Nanobody substitutions at the sheet and helix surface of RsfS

The site on the ribosomal silencing factor RsfS, from unclassified Acidobacteriota, posed a problem of mixed chemistry. Its strands and neighboring helical segments presented aromatic and aliphatic side chains among acidic and basic ones. A nanobody had to cover greasy surface while accommodating charged groups that are costly to remove from water.

Target sequence: MTETLALAIAAARDKKAEGLVALDLREVSSFTDYFLICHGRNSRHVQAIAASVEEVLGRRRIRPRHVEGFRHAEWVLLDYTDFVVHVFGRERRTFLQLERLWGDAPRLDTPEATVDSPGDRAIDNRSTPH

Starting nanobody sequence: DVQLVESGGGLVQPGGSLRLSCAASGFSHRFSGLGWFRQAPGKEREFIGAIHWSGGSTYYADSEQGRFTISRDNSKNTLYLQMNSLRPEDTAVYYCAKSVLFYFGVTAPEDYDYWGQGTLVTVSS

Structure prediction before any mutation:
Amino acid sequence: MTETLALAIAAARDKKAEGLVALDLREVSSFTDYFLICHGRNSRHVQAIAASVEEVLGRRRIRPRHVEGFRHAEWVLLDYTDFVVHVFGRERRTFLQLERLWGDAPRLDTPEATVDSPGDRAIDNRSTPH
Amino acid sequence: DVQLVESGGGLVQPGGSLRLSCAASGFSHRFSGLGWFRQAPGKEREFIGAIHWSGGSTYYADSEQGRFTISRDNSKNTLYLQMNSLRPEDTAVYYCAKSVLFYFGVTAPEDYDYWGQGTLVTVSS
């Protein structure tokens, strides 16, 4: 996981992004190295998450190559070349399909502030074995 | 802003040909899929085919019989639908549509996030 991706994860979490998953695509895709996938509860929350990612990375002079869908806020795409951030509305069908289409991709560890048992990692706050 | 504007519709005789254009802008070339749908009077929208913009690979509806060809011109940000051997049953409003992320199996209207206003094609018998 790159430092830039870790910063994007933190920025999304600061705005309470839901269902956050980071996929390692390096062995399964040639168009980017990572996906960061999450959703918001409503359009305003989706925009807040996306704006937080842009703002936090922007303070370090990191700008997305492209931004798509921010106004509609049903699916916001932030293309940072080496990784892509997807912020969906909760009901967005593509969120479920996107994760399913790359279901075999390794998931990166995205630590959360939750109760966690070190000796029982497989059943901790992570449902994914990777 | 994603913008999709169709053009090239009109009246054509059976057996004729027509080329539709979709001027598209405001999208990520790396990930976008652009496609053609049509809607005949009293029917649901029907998938014709789509193209992965970056790689140029095309995908057609299983019902397609080789009369229609999808292509693109990157320099003009334009998607095309070449229709040959037109029949009266091809009469419909033709729509250009775009998905945020293209992947195989994107054949339902619900898989597309942005739509043009449509262009009418009439094939007179």

Every structure and effect on binding described here came from computation, not from experiment. Residues were numbered sequentially along each chain, without an antibody numbering scheme. Each round was built on and compared with the parent, meaning the best design up to that point.

Round 1 made Val100Ile in the binder's CDR3, and the variant ranked worse. Isoleucine added one carbon to a branched, nonpolar side chain. Neither the starting design nor the variant could be placed reliably on the target, so no contact explained the difference, and the start remained the parent.

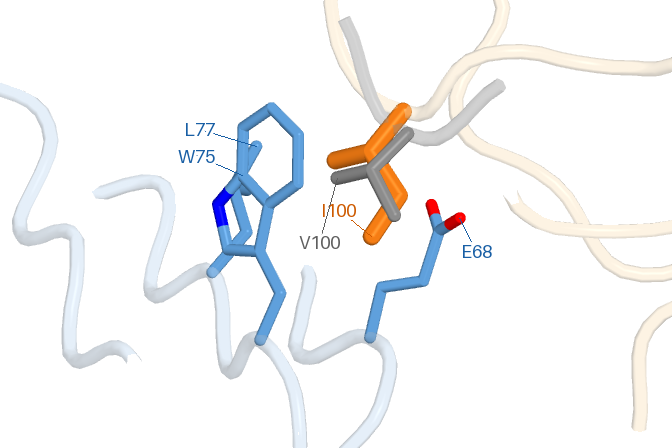
Val100Ile is shown with target Glu68, Trp75 and Leu77, with the old side chain in gray, the new one in orange and target residues in blue. Throughout, dashed lines are the polar contacts of just the one model drawn; the discussion ignores those that don't recur across predictions.

In round 2, Ser28His in CDR1 was predicted to diminish binding. A small hydroxyl side chain gave way to a bulkier imidazole ring, but the binding mode was uncertain with either. Serine was kept.

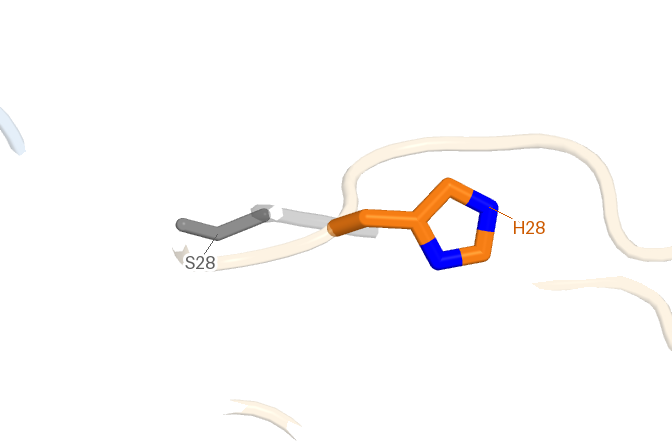
Ser28His is shown with the old binder laid onto the new pose and no target residue near enough to draw.

Round 3 tried Ser28Asn at the same position, and predicted affinity fell. The amide offered different hydrogen bonding, yet the complex stayed poorly defined. Both larger polar residues had thus lost to serine, for no identifiable structural reason.

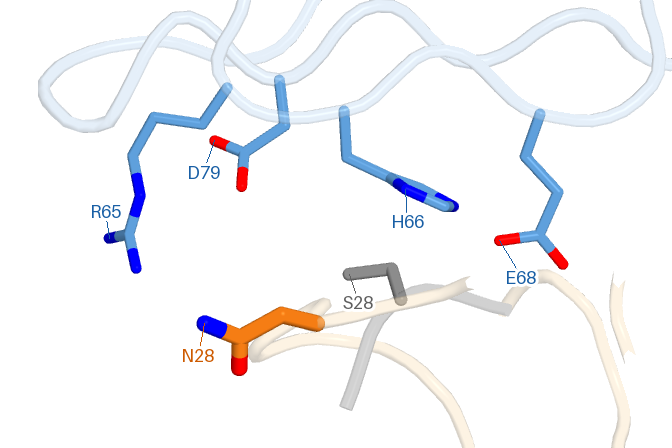
Ser28Asn is shown with target Arg65, His66, Glu68 and Asp79.

Round 4 combined Phe31Trp in the binder's CDR1 with Leu101Phe in its CDR3, and the predicted effect was negative. Both substitutions added aromatic bulk without producing a dependable arrangement of the chains. The pair was dropped, and neither could be blamed alone.

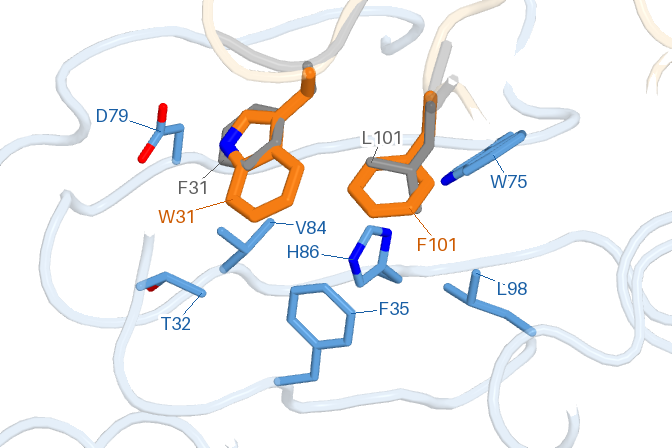
Binder Phe31Trp and Leu101Phe are shown with target residues including Phe35, Trp75, Val84 and His86.

Phe27Lys in CDR1 and Asp111Ser in CDR3, paired in round 5, were predicted to destabilize the complex. Together they removed an aromatic ring and shifted the binder's charge in the positive direction. Its placement remained too doubtful to interpret, and the parent stayed the same.

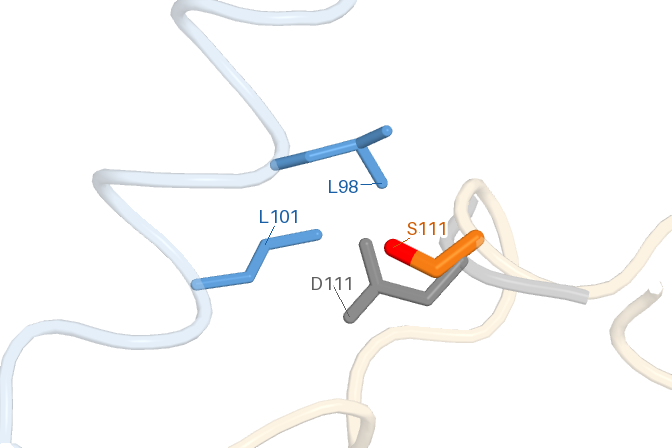
Asp111Ser is shown with target Leu98 and Leu101, with the old binder laid onto the new pose.

In round 6, Tyr114Leu at the end of CDR3 ranked worse. Leucine was hydrophobic but lacked tyrosine's flat ring and hydroxyl. With no trustworthy model of either complex, the cause was unclear, and tyrosine stayed.

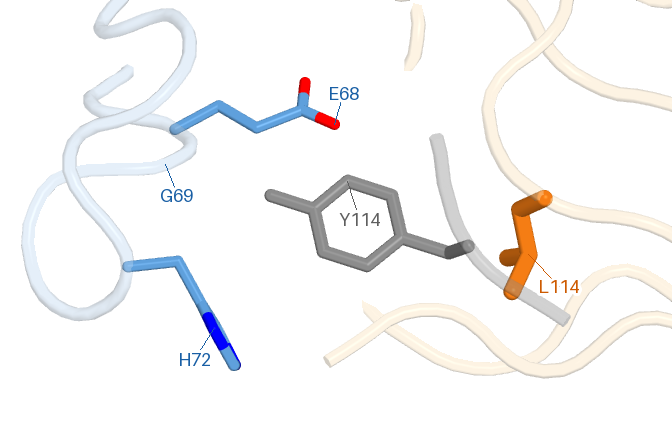
Tyr114Leu is shown with target Glu68, Gly69 and His72.

Round 7 introduced Val106Gln in CDR3, and predicted affinity rose sharply. The nanobody now took a well-defined position on the target, although Gln106 itself made no consistent contact with it. The effect therefore seemed indirect. A polar amide may have suited an exposed position, or losing valine's branch next to the backbone may have allowed a more suitable loop shape. This variant became the parent.

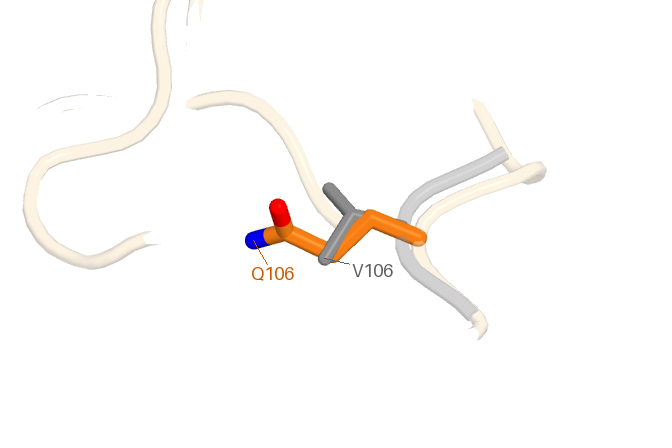
Val106Gln is shown with no target residue close enough to draw.

Round 8 paired Phe27Ile in CDR1 with Phe104Pro in CDR3 and was predicted to boost binding. Binder residue 27 only grazed target His66 and Glu68 both before and after, and residue 104 had no lasting target contact in either form. Elsewhere, binder Val100 stopped resting against target Glu68. These contacts did not explain the gain. Proline may have restrained the loop, or shedding two little-used aromatic rings may have helped, but the substitutions were not tested separately. Both were carried forward.

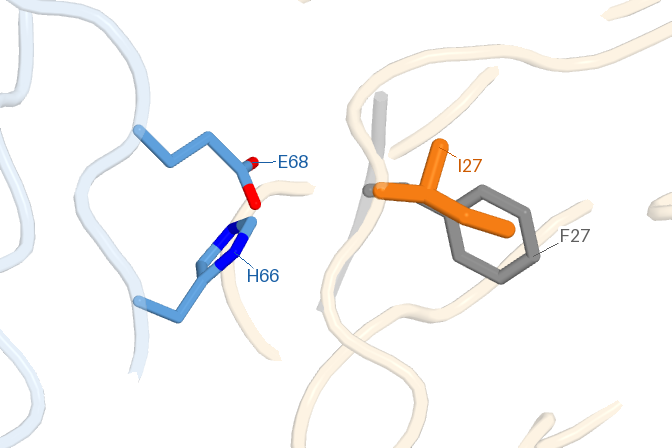
Phe27Ile is shown with target His66 and Glu68.

In round 9, Leu101Met in the binder's CDR3 was predicted to stabilize the complex. Leucine had lain against target Trp75, Leu98 and Trp102. Methionine kept Trp75 and Leu98, left Trp102, and reached Phe35 and His86 on the target's strands. Its longer, unbranched side chain plausibly fitted better between sheet and helix.

The surrounding interface shifted too. Binder Tyr103, Asp111 and Tyr114 gained packing against target Trp75, Phe95 and Glu68, respectively. Backbone hydrogen bonds between binder Ser28 and target Glu68 and between binder Glu110 and target Arg92 disappeared, as did the contact of binder Asp113 with target Trp75. The methionine variant became the parent.

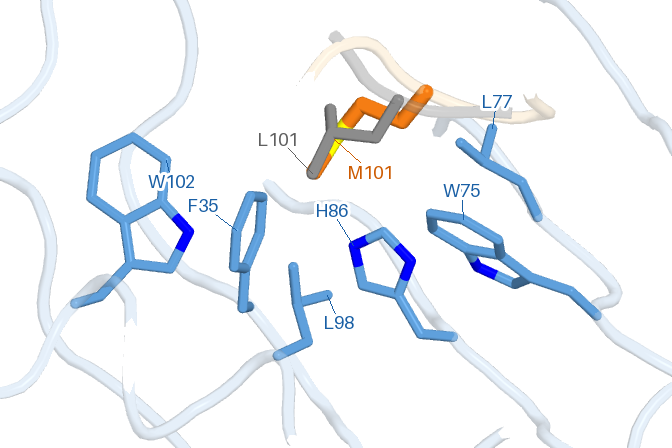
Binder Leu101Met is shown with target Phe35, Trp75, Leu77, His86, Leu98 and Trp102.

Round 10 made Phe31Tyr in CDR1 and Val100Tyr in CDR3, and the variant ranked far worse. In the parent, binder Phe31 nestled among target Phe31, Leu77, Asp79 and Val84, while binder Val100 sat against target Trp75 and Leu77. With two tyrosines, the binder no longer had a reliable placement. A hydroxyl may have been costly to bury at position 31, or a ring too large at position 100. Neither substitution was kept.

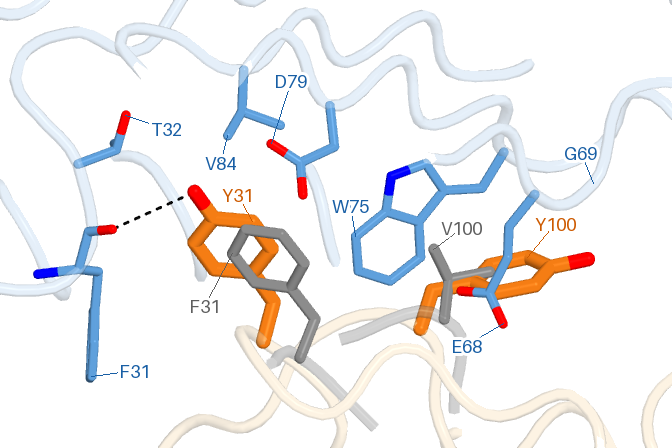
Binder Phe31Tyr and Val100Tyr are shown with target residues including Phe31, Glu68, Trp75, Asp79 and Val84.

With Asp111Leu in CDR3, in round 11, predicted affinity fell steeply. Leucine preserved both the backbone hydrogen bond to target Arg92 and the packing against target Phe95, so its own contacts did not account for the fall. Binder Asp113, however, now lay near target Glu74. Repulsion between those acids may have contributed, as may the loss of a negative charge near Arg92. Aspartate was retained.

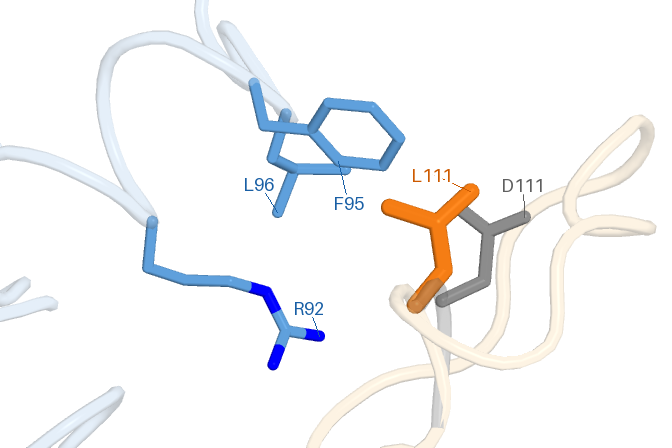
Asp111Leu is shown with target Arg92, Phe95 and Leu96.

Round 12 tested Lys98His at the base of CDR3, and the predicted effect was strongly negative. Lysine had formed a salt bridge with Glu68 on a target strand, whereas the histidine variant had no well-defined binding mode. Being shorter and mostly uncharged at neutral pH, histidine probably could not sustain that ion pair. The parent kept its lysine.

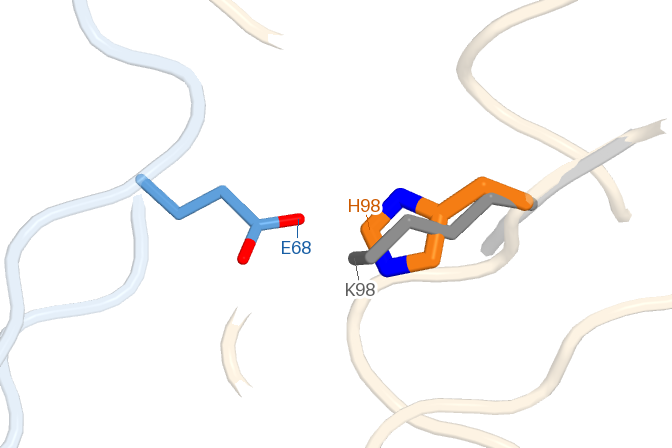
Lys98His is shown with target Glu68, with the variant laid onto the parent's pose.

Round 13 joined Met101Leu and Tyr103Leu in CDR3, which were predicted to diminish binding greatly. At binder position 101, leucine kept target Phe35 and Trp75 but exchanged His86 and Leu98 for Trp102. Binder Tyr103 had touched target Trp75, Leu96 and Leu101 and hydrogen bonded to Arg92. Its replacement met target Leu98, Leu101 and Trp102 and had no hydroxyl for that bond. Binder Asp111 also lost its hold on target Arg92 and Phe95. Round 9 suggested that reversing the methionine substitution explained part of the loss, but the tyrosine's share was not isolated. The pair was discarded.

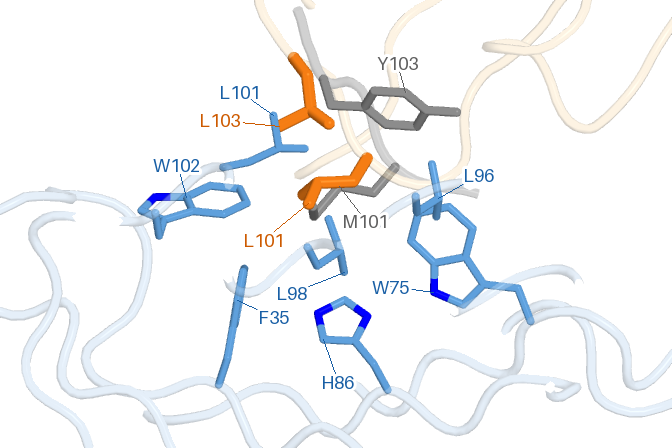
Met101Leu and Tyr103Leu are shown with target Phe35, Trp75, His86, Leu96, Leu98, Leu101 and Trp102.

Val100Ser and Asp111Tyr, both in CDR3, ranked far worse in round 14. Serine stayed against target Trp75 and gained a hydrogen bond to Glu68, but gave up valine's contact with Leu77. Tyrosine kept the backbone bond to target Arg92 and the contact with Phe95, and added Leu96. Binder Glu110 regained its backbone bond to Arg92, while binder Tyr103 lost target Trp75 and Leu96. As in round 11, binder Asp113 approached target Glu74. The new hydrogen bonds apparently did not offset the lost nonpolar packing and less favorable charges, and the parent stood.

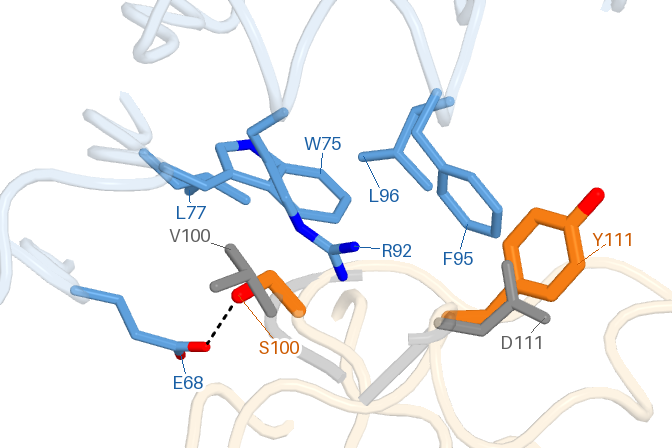
Val100Ser and Asp111Tyr are shown with target Glu68, Trp75, Leu77, Arg92, Phe95 and Leu96.

In round 15, Arg30Leu in CDR1 and Tyr114Thr in CDR3 were predicted to destabilize the complex severely. Binder Arg30 had formed a salt bridge with target Asp79 and a hydrogen bond to the backbone of target Phe31, despite lying near target Arg65. Binder Tyr114 had leaned on target Glu68 and hydrogen bonded to the backbone of Gly69. The variant could not be positioned with confidence and was set aside. Leucine's lack of polar groups, threonine's short reach, or both may have been responsible.

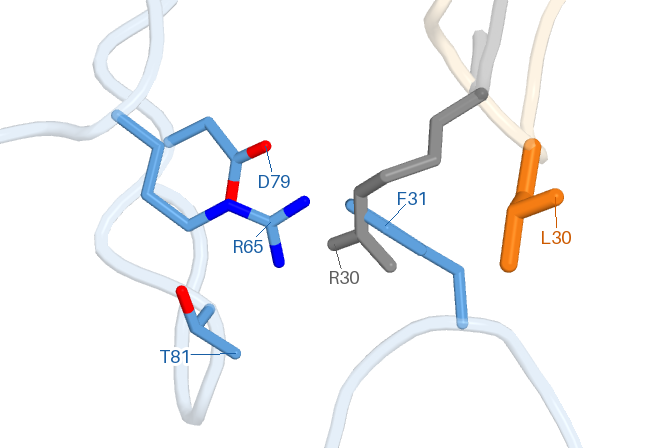
Arg30Leu is shown with target Phe31, Arg65, Asp79 and Thr81.

The best design overall came from round 9. It carried Phe27Ile, Leu101Met, Phe104Pro and Val106Gln, ranked far better than the start, and had a confidently predicted interface.

Final nanobody sequence: DVQLVESGGGLVQPGGSLRLSCAASGISHRFSGLGWFRQAPGKEREFIGAIHWSGGSTYYADSEQGRFTISRDNSKNTLYLQMNSLRPEDTAVYYCAKSVMFYPGQTAPEDYDYWGQGTLVTVSS

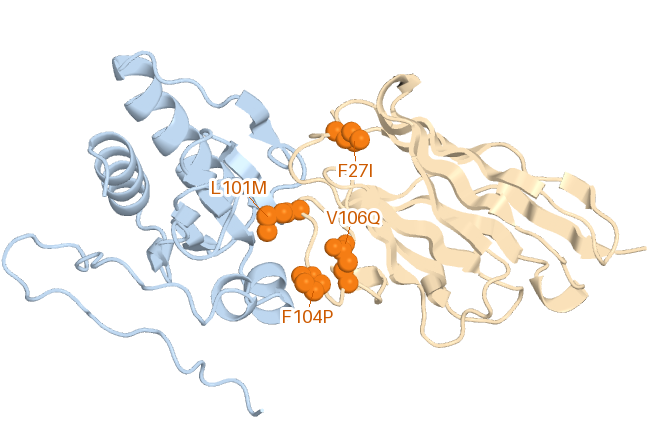
The whole final complex is shown with the target in pale blue, the binder in pale orange and the side chains that differ from the start as orange spheres.

For this target, the predictions favored a fitted hydrophobic center. On the binder, that meant phenylalanine at 31 against target Leu77 and Val84, compact valine at 100 against Trp75 and Leu77, flexible methionine at 101 reaching Phe35 and His86, and tyrosine at 103 spanning Trp75 and the helical residues. Around that center they favored matched polar groups: binder Arg30, Lys98 and Asp113 opposite target Asp79, Glu68 and Arg92, respectively, with binder Asp111 beside target Arg92 and binder Tyr114 reaching the backbone of target Gly69. Away from the main contacts, they preferred glutamine at 106 and, as a pair, isoleucine at 27 with proline at 104.

The predictions argued against removing the positive charge at binder position 98 or placing a large uncharged residue at 111. On the less direct evidence of paired substitutions, they also disfavored enlarging binder residues 31 and 100, making 100 small and polar, or replacing Arg30, Tyr103 and Tyr114 with shorter side chains unlikely to preserve their hydrogen bonds.